Mutations in a nanobody against a bacterial thioredoxin-like fold protein

The target is a bacterial thioredoxin-like fold domain-containing protein, or possibly one domain of it: MGIVKIFYKDSCPMCPMAKKLKESLIEKDVGVVDFNVETVEGLAEATFYHVKAVPTVLVEDEKENWLGEWRGNVPHIEEVLTLVNGV

The starting nanobody is: QVQLVETGGGLVQPGGSLRLSCTASGFTFSDHKMNWVRQAPGKGLEWLSSISGSGDRILYADSVKGRFTISRDNAKNTLYLQMNSLQPDDTAVYFCAKVRYYPTYPSPWYWGQGTQVTVSS

In silico complex, binder last:
């Protein structure tokens, strides 16, 4: 079962949509973690995955292998669930 | 419970070397990217390096590139940081860290307790 990583920052106009996505994923018992790219933890994670834009949504399997991503936009939850459940 | 325990810190002269270890338990170590960070006295945290679960992807901060080497031994659940050419500016508490999947806490990472490195003549 896949896990979702969401990259954001506080002054990001589209990031409230990413927060709603996170809340919906939590309600469906999907593993999700978010990273404020203005923190050390968030910047380190963003650097590792070459995240250049926020919001970014990244889906990995339980071994942290890449499954899919959306950079600079927020997908519909059904697109995310397809990747999460496809593993 | 996830546990990360750093060892190998100490006092070293400028130009010296140290090897730090981080012993991990409570999760499948080989499945997870690991990180080294440090905190100098009176300063914020500084990310140093990350290594993928398999060890095939490695990244360094510019401040340590060429001097520090991250590695892991997945059979021993141990992460390493080889630090060469140490300078007084490298004096800090060094931590290993990994991503926490459920954000019920203020930090998206699990942290060790840290190990002190002091570079001084």
């Amino acid at each position: 079962m896949g896990i979702v990583k969401i990259f954001y920052k506080d002054s990001c106009p589209m990031c409230p949509m990413a927060k709603k996505l996170k809340e919906s994923l939590i309600e469906k018992d999907v593993g999700v973690v978010d990273f404020n790219v203005e923190t050390v933890e968030g910047l380190a994670e963003a650097t590792f995955y070459h995240v250049k834009a926020v919001p970014t949504v990244l889906v990995e399997d339980e071994k942290e292998n890449w499954l899919g991503e959306w950079r600079g936009n927020v997908p519909h939850i059904e697109e995310v669930l397809t990747l999460v459940n496809g593993v | 419970q996830v546990q990360l325990v750093e060892t190998g810190g100490g006092l070293v002269q400028p130009g010296g070397s140290l090897r730090l270890s981080c012993t991990a338990s409570g999760f499948t170590f080989s499945d997870h990217k690991m990180n080294w960070v440090r905190q100098a006295p009176g300063k914020g945290l500084e990310w140093l390096s990350s290594i993928s679960g398999s060890g095939d992807r490695i990244l360094y901060a510019d401040s340590v590139k060429g001097r520090f080497t991250i590695s892991r031994d997945n059979a021993k659940n141990t992460l390493y940081l080889q630090m060469n050419s140490l300078q007084p500016d490298d004096t800090a508490v060094y931590f290993c860290a990994k991503v926490r999947y459920y954000p019920t806490y203020p930090s998206p990472w699990y942290w060790g307790q840290g190990t002190q490195v002091t570079v001084s003549s």

The site combines a helical stretch of the target, bearing acidic Glu41 and Glu45 and aromatic Phe48 and Tyr49, with strand residues Ile3, Val33 and Phe35 and a charged loop from Glu62 to Glu64. Residues are numbered sequentially along each chain, not by an antibody scheme. All structures and binding effects described here are computed, not measured. Each round mutates the current lead, initially the starting nanobody, and mutations are carried forward only where stated.

Round 1 tests Asp31Asn + Trp109Lys. Asp31 in CDR1 touches target Lys63, and Trp109 in CDR3 lies against target Glu41 and Ala44. Computed binding goes down sharply, and the nanobody cannot be placed reliably. A flexible lysine may be unable to cover the helix as the broad indole ring does, although neither mutation is isolated.

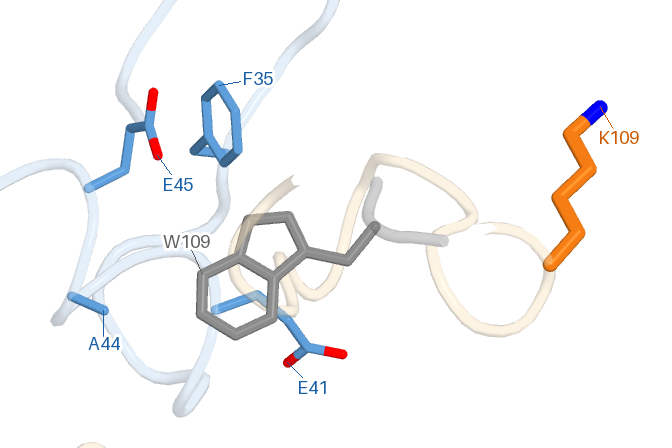
Trp109Lys overlaid on the earlier pose, with the old side chain gray, the new one orange, and target Phe35, Glu41, Ala44 and Glu45 blue. Only one of the repeated predictions is pictured each time, with dashes for its possible hydrogen bonds; the discussion ignores those that don't recur across predictions.

Round 2, Ser52Ile + Trp109His, replaces the same tryptophan and a CDR2 serine that grazes target Phe48. The variant comes out far behind in the prediction, again without a dependable binding geometry. Loss of Trp109 is common to both rounds, suggesting that a smaller aromatic ring is also insufficient.

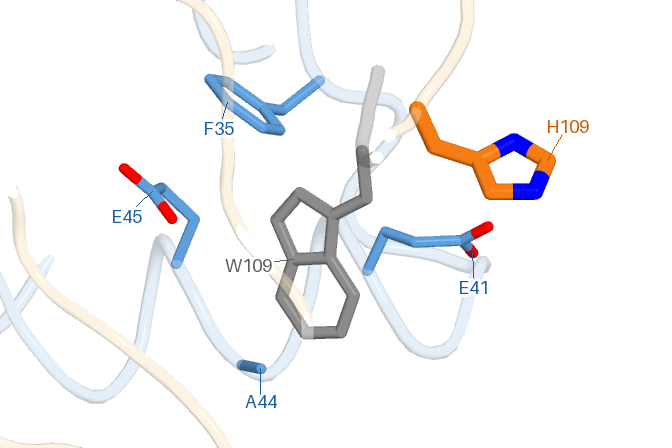
Trp109His overlaid on the earlier pose, beside target Phe35, Glu41, Ala44 and Glu45.

In round 3, Leu59Ala + Val99Lys alters a CDR2 contact with target Thr47 and Phe48 and a CDR3 contact with target Phe35. Predicted affinity decreases greatly, and the new contacts are uncertain. Trimming the leucine and placing a charge beside the target's phenylalanine could both contribute.

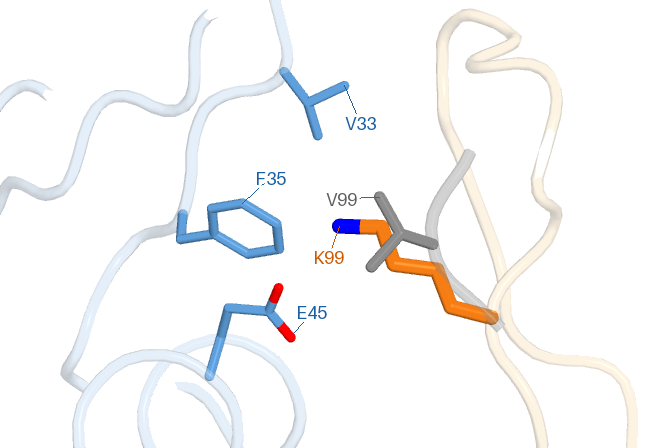
Val99Lys with target Val33, Phe35 and Glu45.

Round 4 makes Val99Ala alone, shortening the side chain that meets target Phe35. This nanobody is predicted to bind more weakly. Ala99 only brushes target Phe35 and Glu45, while nanobody Lys33 now sits near target Lys5. Looser packing and repulsion between the lysines are plausible causes.

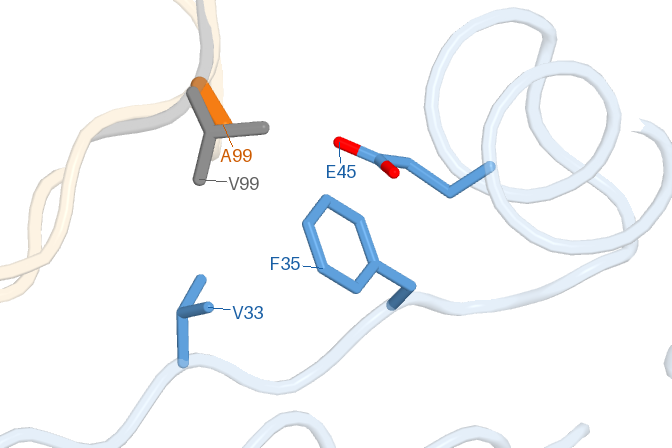
Val99Ala with target Val33, Phe35 and Glu45.

Round 5 introduces Lys33Asp in CDR1. The lysine forms a salt bridge with target Glu45, rests against target Phe48 and Tyr49, and hydrogen-bonds through its backbone to target Glu64. Computed binding goes down steeply, leaving no reliable arrangement of the complex. Aspartate cannot keep that salt bridge and is probably repelled by the glutamates.

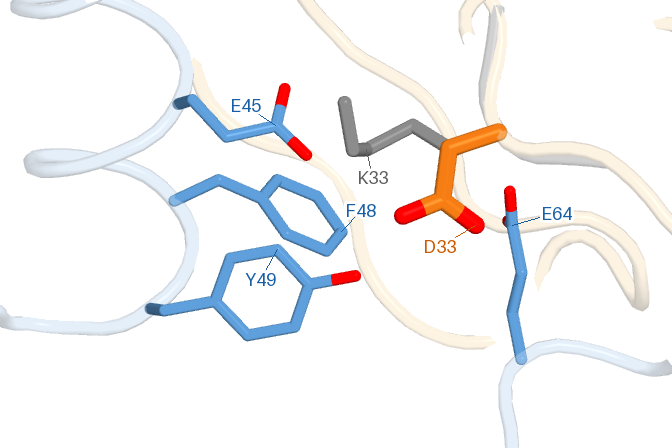
Lys33Asp overlaid on the earlier pose, among target Glu45, Phe48, Tyr49 and Glu64.

Round 6, Ser52Lys, lengthens the residue at the edge of target Phe48. Predicted affinity increases, and the variant becomes the current lead. Lys52 reaches target Glu64, and framework Trp111 gains contact with target Val40. A positive charge may suit this acidic neighbor, although no salt bridge appears.

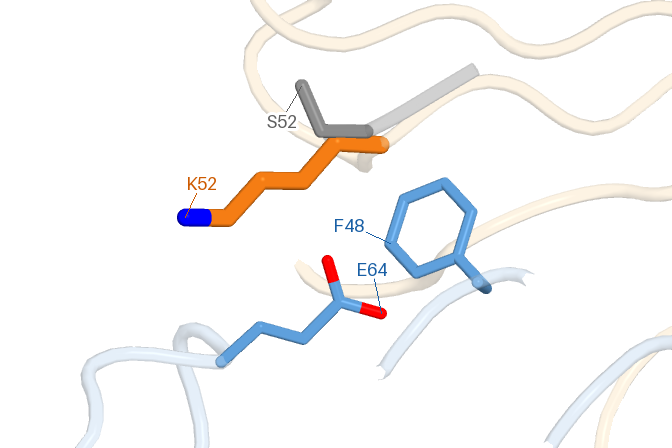
Ser52Lys with target Phe48 and Glu64.

In round 7, Asp31Lys + Trp109Arg replaces the residues touching target Lys63 and target Glu41 and Ala44, respectively. The pair comes out far behind in the prediction, with no trustworthy placement. Lys31 may repel target Lys63, and arginine may lack the packing surface of tryptophan despite complementing the helix's charge.

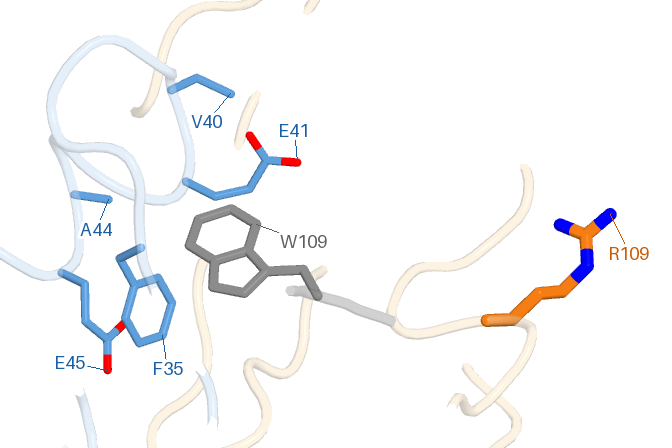
Trp109Arg overlaid on the earlier pose, beside target Phe35, Val40, Glu41, Ala44 and Glu45.

Round 8 changes only the neighbor of target Lys63, through Asp31Tyr. Computed binding is essentially unchanged. Tyrosine keeps that contact, while nanobody Trp111 loses its contact with target Val40. This tolerance at position 31 points to Trp109 as the likelier source of the losses in rounds 1 and 7.

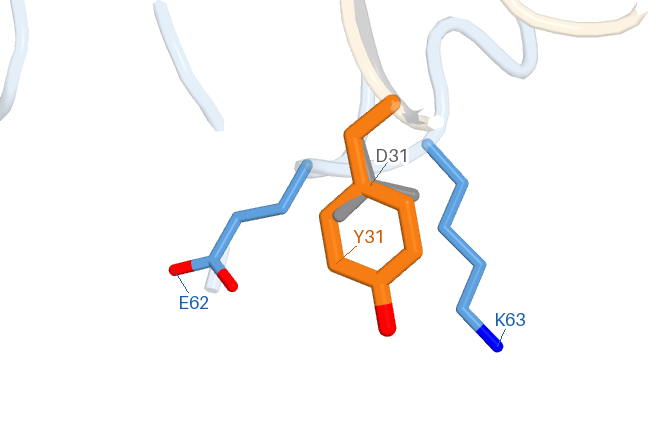
Asp31Tyr with target Glu62 and Lys63.

Round 9, Lys52Ser + Thr104Asn, removes the lysine beside target Glu64 and changes a CDR3 residue with no lasting target contact. Predicted affinity stays about level, and the current lead retains Lys52. Ser52 again skims target Phe48, and Asn104 finds no stable partner. The contacts do not explain why the reversal costs so little, leaving the benefit of Lys52 in some doubt.

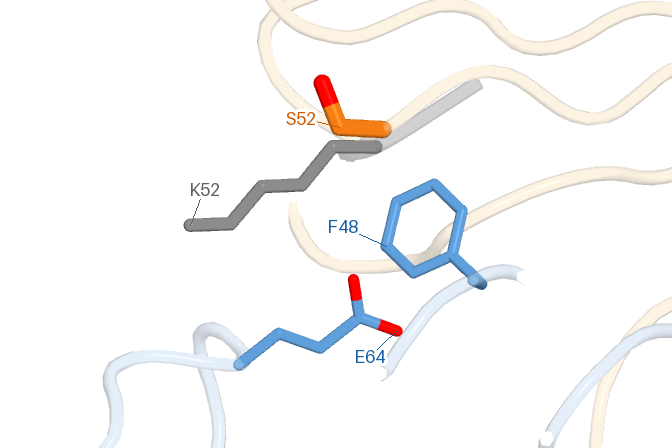
Lys52Ser with target Phe48 and Glu64.

Round 10 tests Leu59Asn + Ser107Lys. Leu59 covers target Thr47 and Phe48, and Ser107 in CDR3 hydrogen-bonds to target Glu41. The variant is predicted to bind more weakly. Asn59 retains only the Phe48 contact, and Lys107 does not settle on the target. Either the reduced nonpolar contact or the missing hydrogen bond could be responsible.

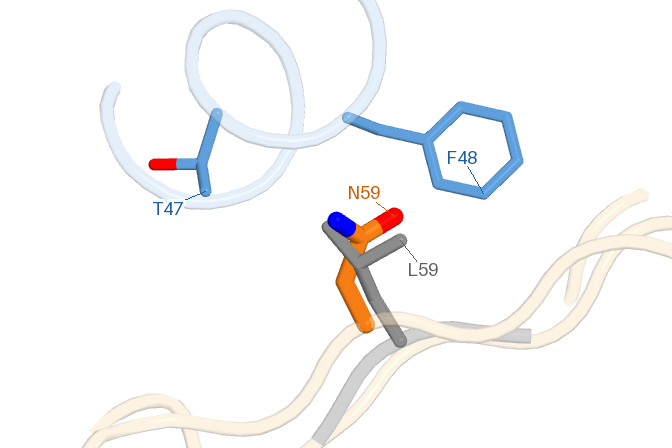
Leu59Asn with target Thr47 and Phe48.

Round 11, Ser50Gln + Leu59Gly, changes CDR2 residues that both touch target Phe48. Computed binding goes down markedly. Gln50 keeps that contact and hydrogen-bonds to target Glu45, but Gly59 hardly reaches the ring. The nanobody shifts, gaining polar interactions with target Tyr49 and Glu64 while its Val99 and Pro103 leave target Phe35 and Ile26. The added polar bonds apparently cannot offset the lost hydrophobic packing.

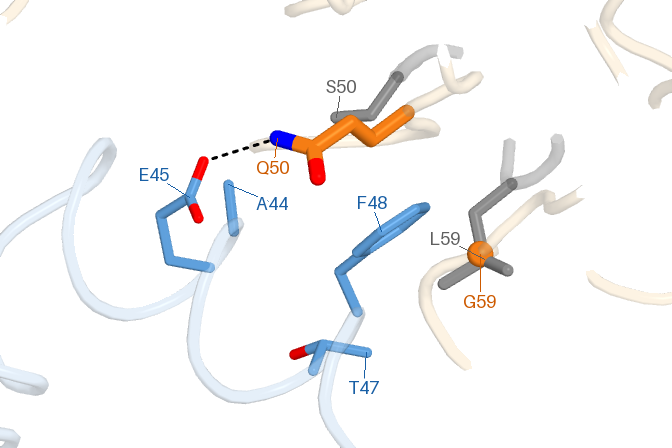
Ser50Gln + Leu59Gly with target Ala44, Glu45, Thr47 and Phe48.

In round 12, Lys33His + Tyr101Arg replaces the salt-bridge partner of target Glu45 and a CDR3 tyrosine lying across target Ile3, Lys5 and Val33. The variant comes out ahead in the prediction and becomes the current lead. His33 hydrogen-bonds to target Glu45 and Glu64 while staying against Phe48 and Tyr49. Arg101 touches target Ile3 and forms a backbone-to-backbone hydrogen bond with target Val32, and nanobody Trp109 gains a hydrogen bond to target Glu45. Histidine's polar ring may suit these mixed acidic and aromatic surroundings, but the credit cannot be divided between the mutations.

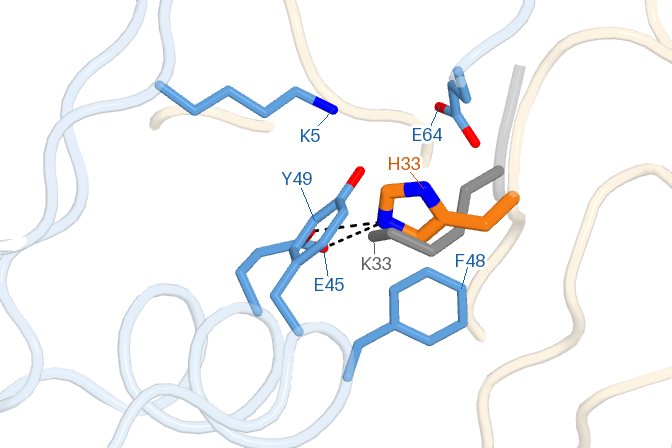
Lys33His with target Lys5, Glu45, Phe48, Tyr49 and Glu64.

Round 13 makes Val99Ala + Tyr102Leu in CDR3. Val99 now contacts target Val33, Phe35 and Glu45, and Tyr102 rests on target Gly31. The result is predicted to bind more tightly and becomes the current lead. Ala99 stays against target Phe35, Leu102 lightly brushes target Gly31 to Val33, and nanobody Arg101 gains contact with target Glu62, including a hydrogen bond to its backbone. Because Val99Ala alone is unfavorable in round 4, the gain may depend on Leu102 or on the presence of His33 and Arg101.

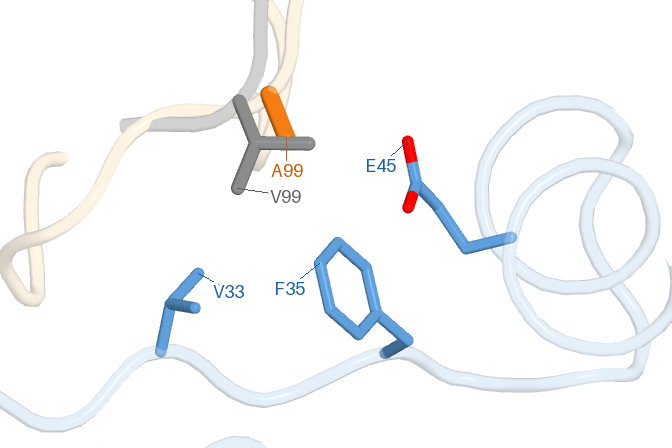
Val99Ala beside target Val33, Phe35 and Glu45.

Round 14, Ala99Lys, replaces the methyl group facing target Phe35 with a long, charged chain. Predicted affinity decreases sharply, and no well-defined complex emerges. Lysine is probably too large or too polar for this space, which could also account for round 3.

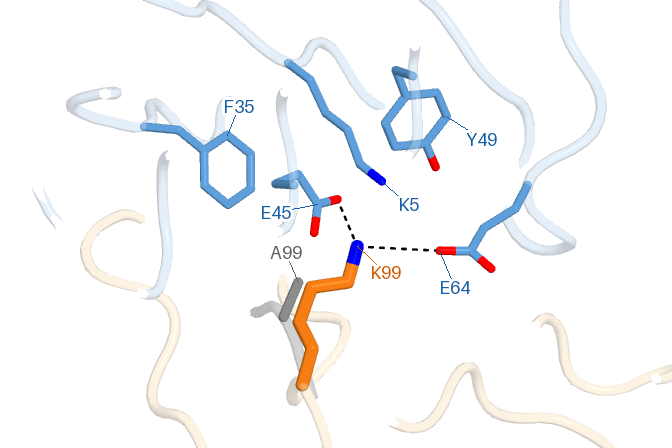
Ala99Lys with target Lys5, Phe35, Glu45, Tyr49 and Glu64.

Round 15 tests Pro103Leu + Ser107Thr in CDR3, where the proline touches target Ile26 and the serine hydrogen-bonds to target Glu41. Computed binding goes far down, and the nanobody's position becomes uncertain. Removing proline may loosen the loop, or threonine's extra methyl group may crowd the hydrogen bond.

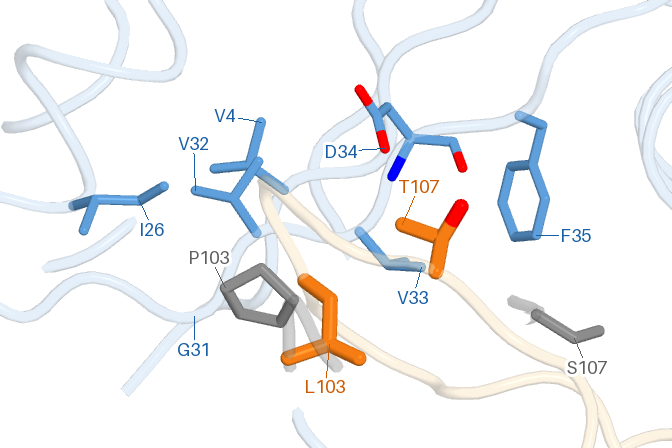
Pro103Leu + Ser107Thr overlaid on the earlier pose, near target Val4, Ile26 and Gly31 to Phe35.

In round 16, His32Asp + Ala99His changes a CDR1 residue in marginal contact with target Glu64 and the alanine against target Phe35. The variant is predicted to bind much more weakly and has no dependable placement. Crowding at position 99 would fit the lysine results, though Asp32 might also repel target Glu64.

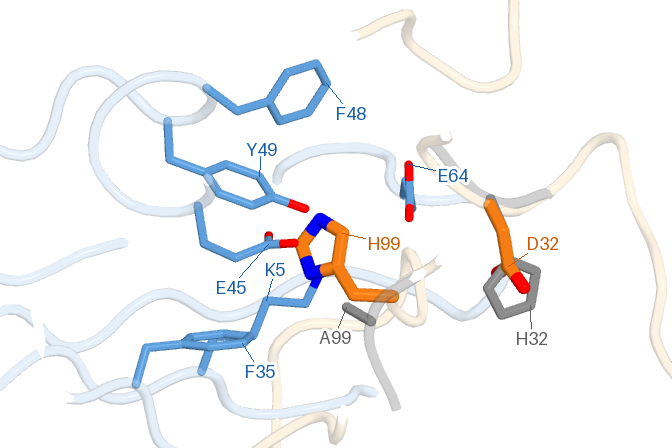
His32Asp + Ala99His overlaid on the earlier pose, with target Lys5, Phe35, Glu45, Phe48, Tyr49 and Glu64.

Round 17, His33Lys + Arg101Tyr, restores the starting residues where histidine bonds to target Glu45 and Glu64 and arginine meets target Ile3 and Glu62. It comes out far behind in the prediction. Lys33 regains its salt bridge and Tyr101 its strand contacts, but nanobody Asp31, Arg57 and Ser107 lose interactions with target Lys63, His50 and Glu41, respectively. The drop exceeds the gain in round 12, suggesting that His33 and Arg101 together matter more once Ala99 and Leu102 are present.

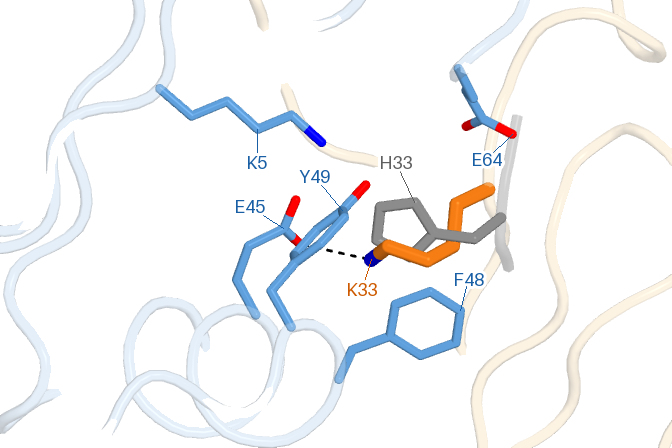
His33Lys with target Lys5, Glu45, Phe48, Tyr49 and Glu64.

The best design is the lead from round 13, carrying Lys33His + Ser52Lys + Val99Ala + Tyr101Arg + Tyr102Leu, and it comes out far ahead of the start in the prediction: QVQLVETGGGLVQPGGSLRLSCTASGFTFSDHHMNWVRQAPGKGLEWLSSIKGSGDRILYADSVKGRFTISRDNAKNTLYLQMNSLQPDDTAVYFCAKARRLPTYPSPWYWGQGTQVTVSS

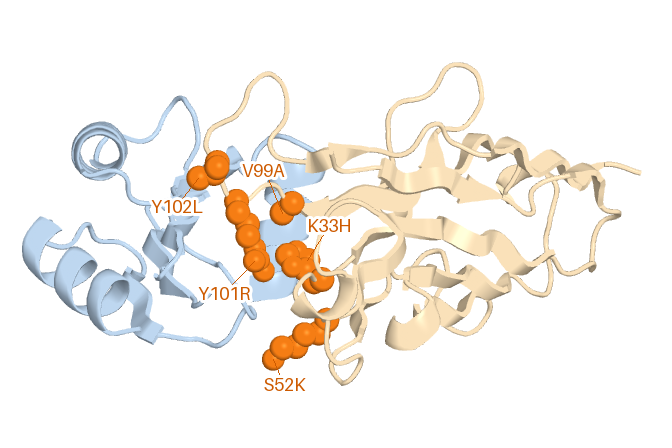
The final complex, with the target pale blue, the nanobody pale orange and side chains that differ from the start as orange spheres.

Against this target, the predictions favor hydrophobic packing combined with well-placed hydrogen bonds to the glutamates. On the helix, that means nanobody Trp109 over target Glu41, Ala44 and Glu45, the small hydroxyl of Ser107 at target Glu41, and nonpolar Leu59 over target Thr47 and Phe48, though the evidence for each comes from paired mutations. Nanobody Leu45, Trp47, Arg57, Pro108 and Trp111 add contacts that remain untested.

Elsewhere on the nanobody, the predictions favor His33 between target Glu45 and Glu64 together with Arg101, a small nonpolar residue at 99 against target Phe35, and Pro103 beside target Ile26. Alanine at 99 is favored only in the company of His33, Arg101 and Leu102. Lys52 is a less certain benefit, and positions 31 and 104 appear to allow some change. The predictions disfavor an acid at 33, bulky or charged residues at 99, and combinations that replace Leu59 or Trp109, even when these bring a positive charge to the acidic helix.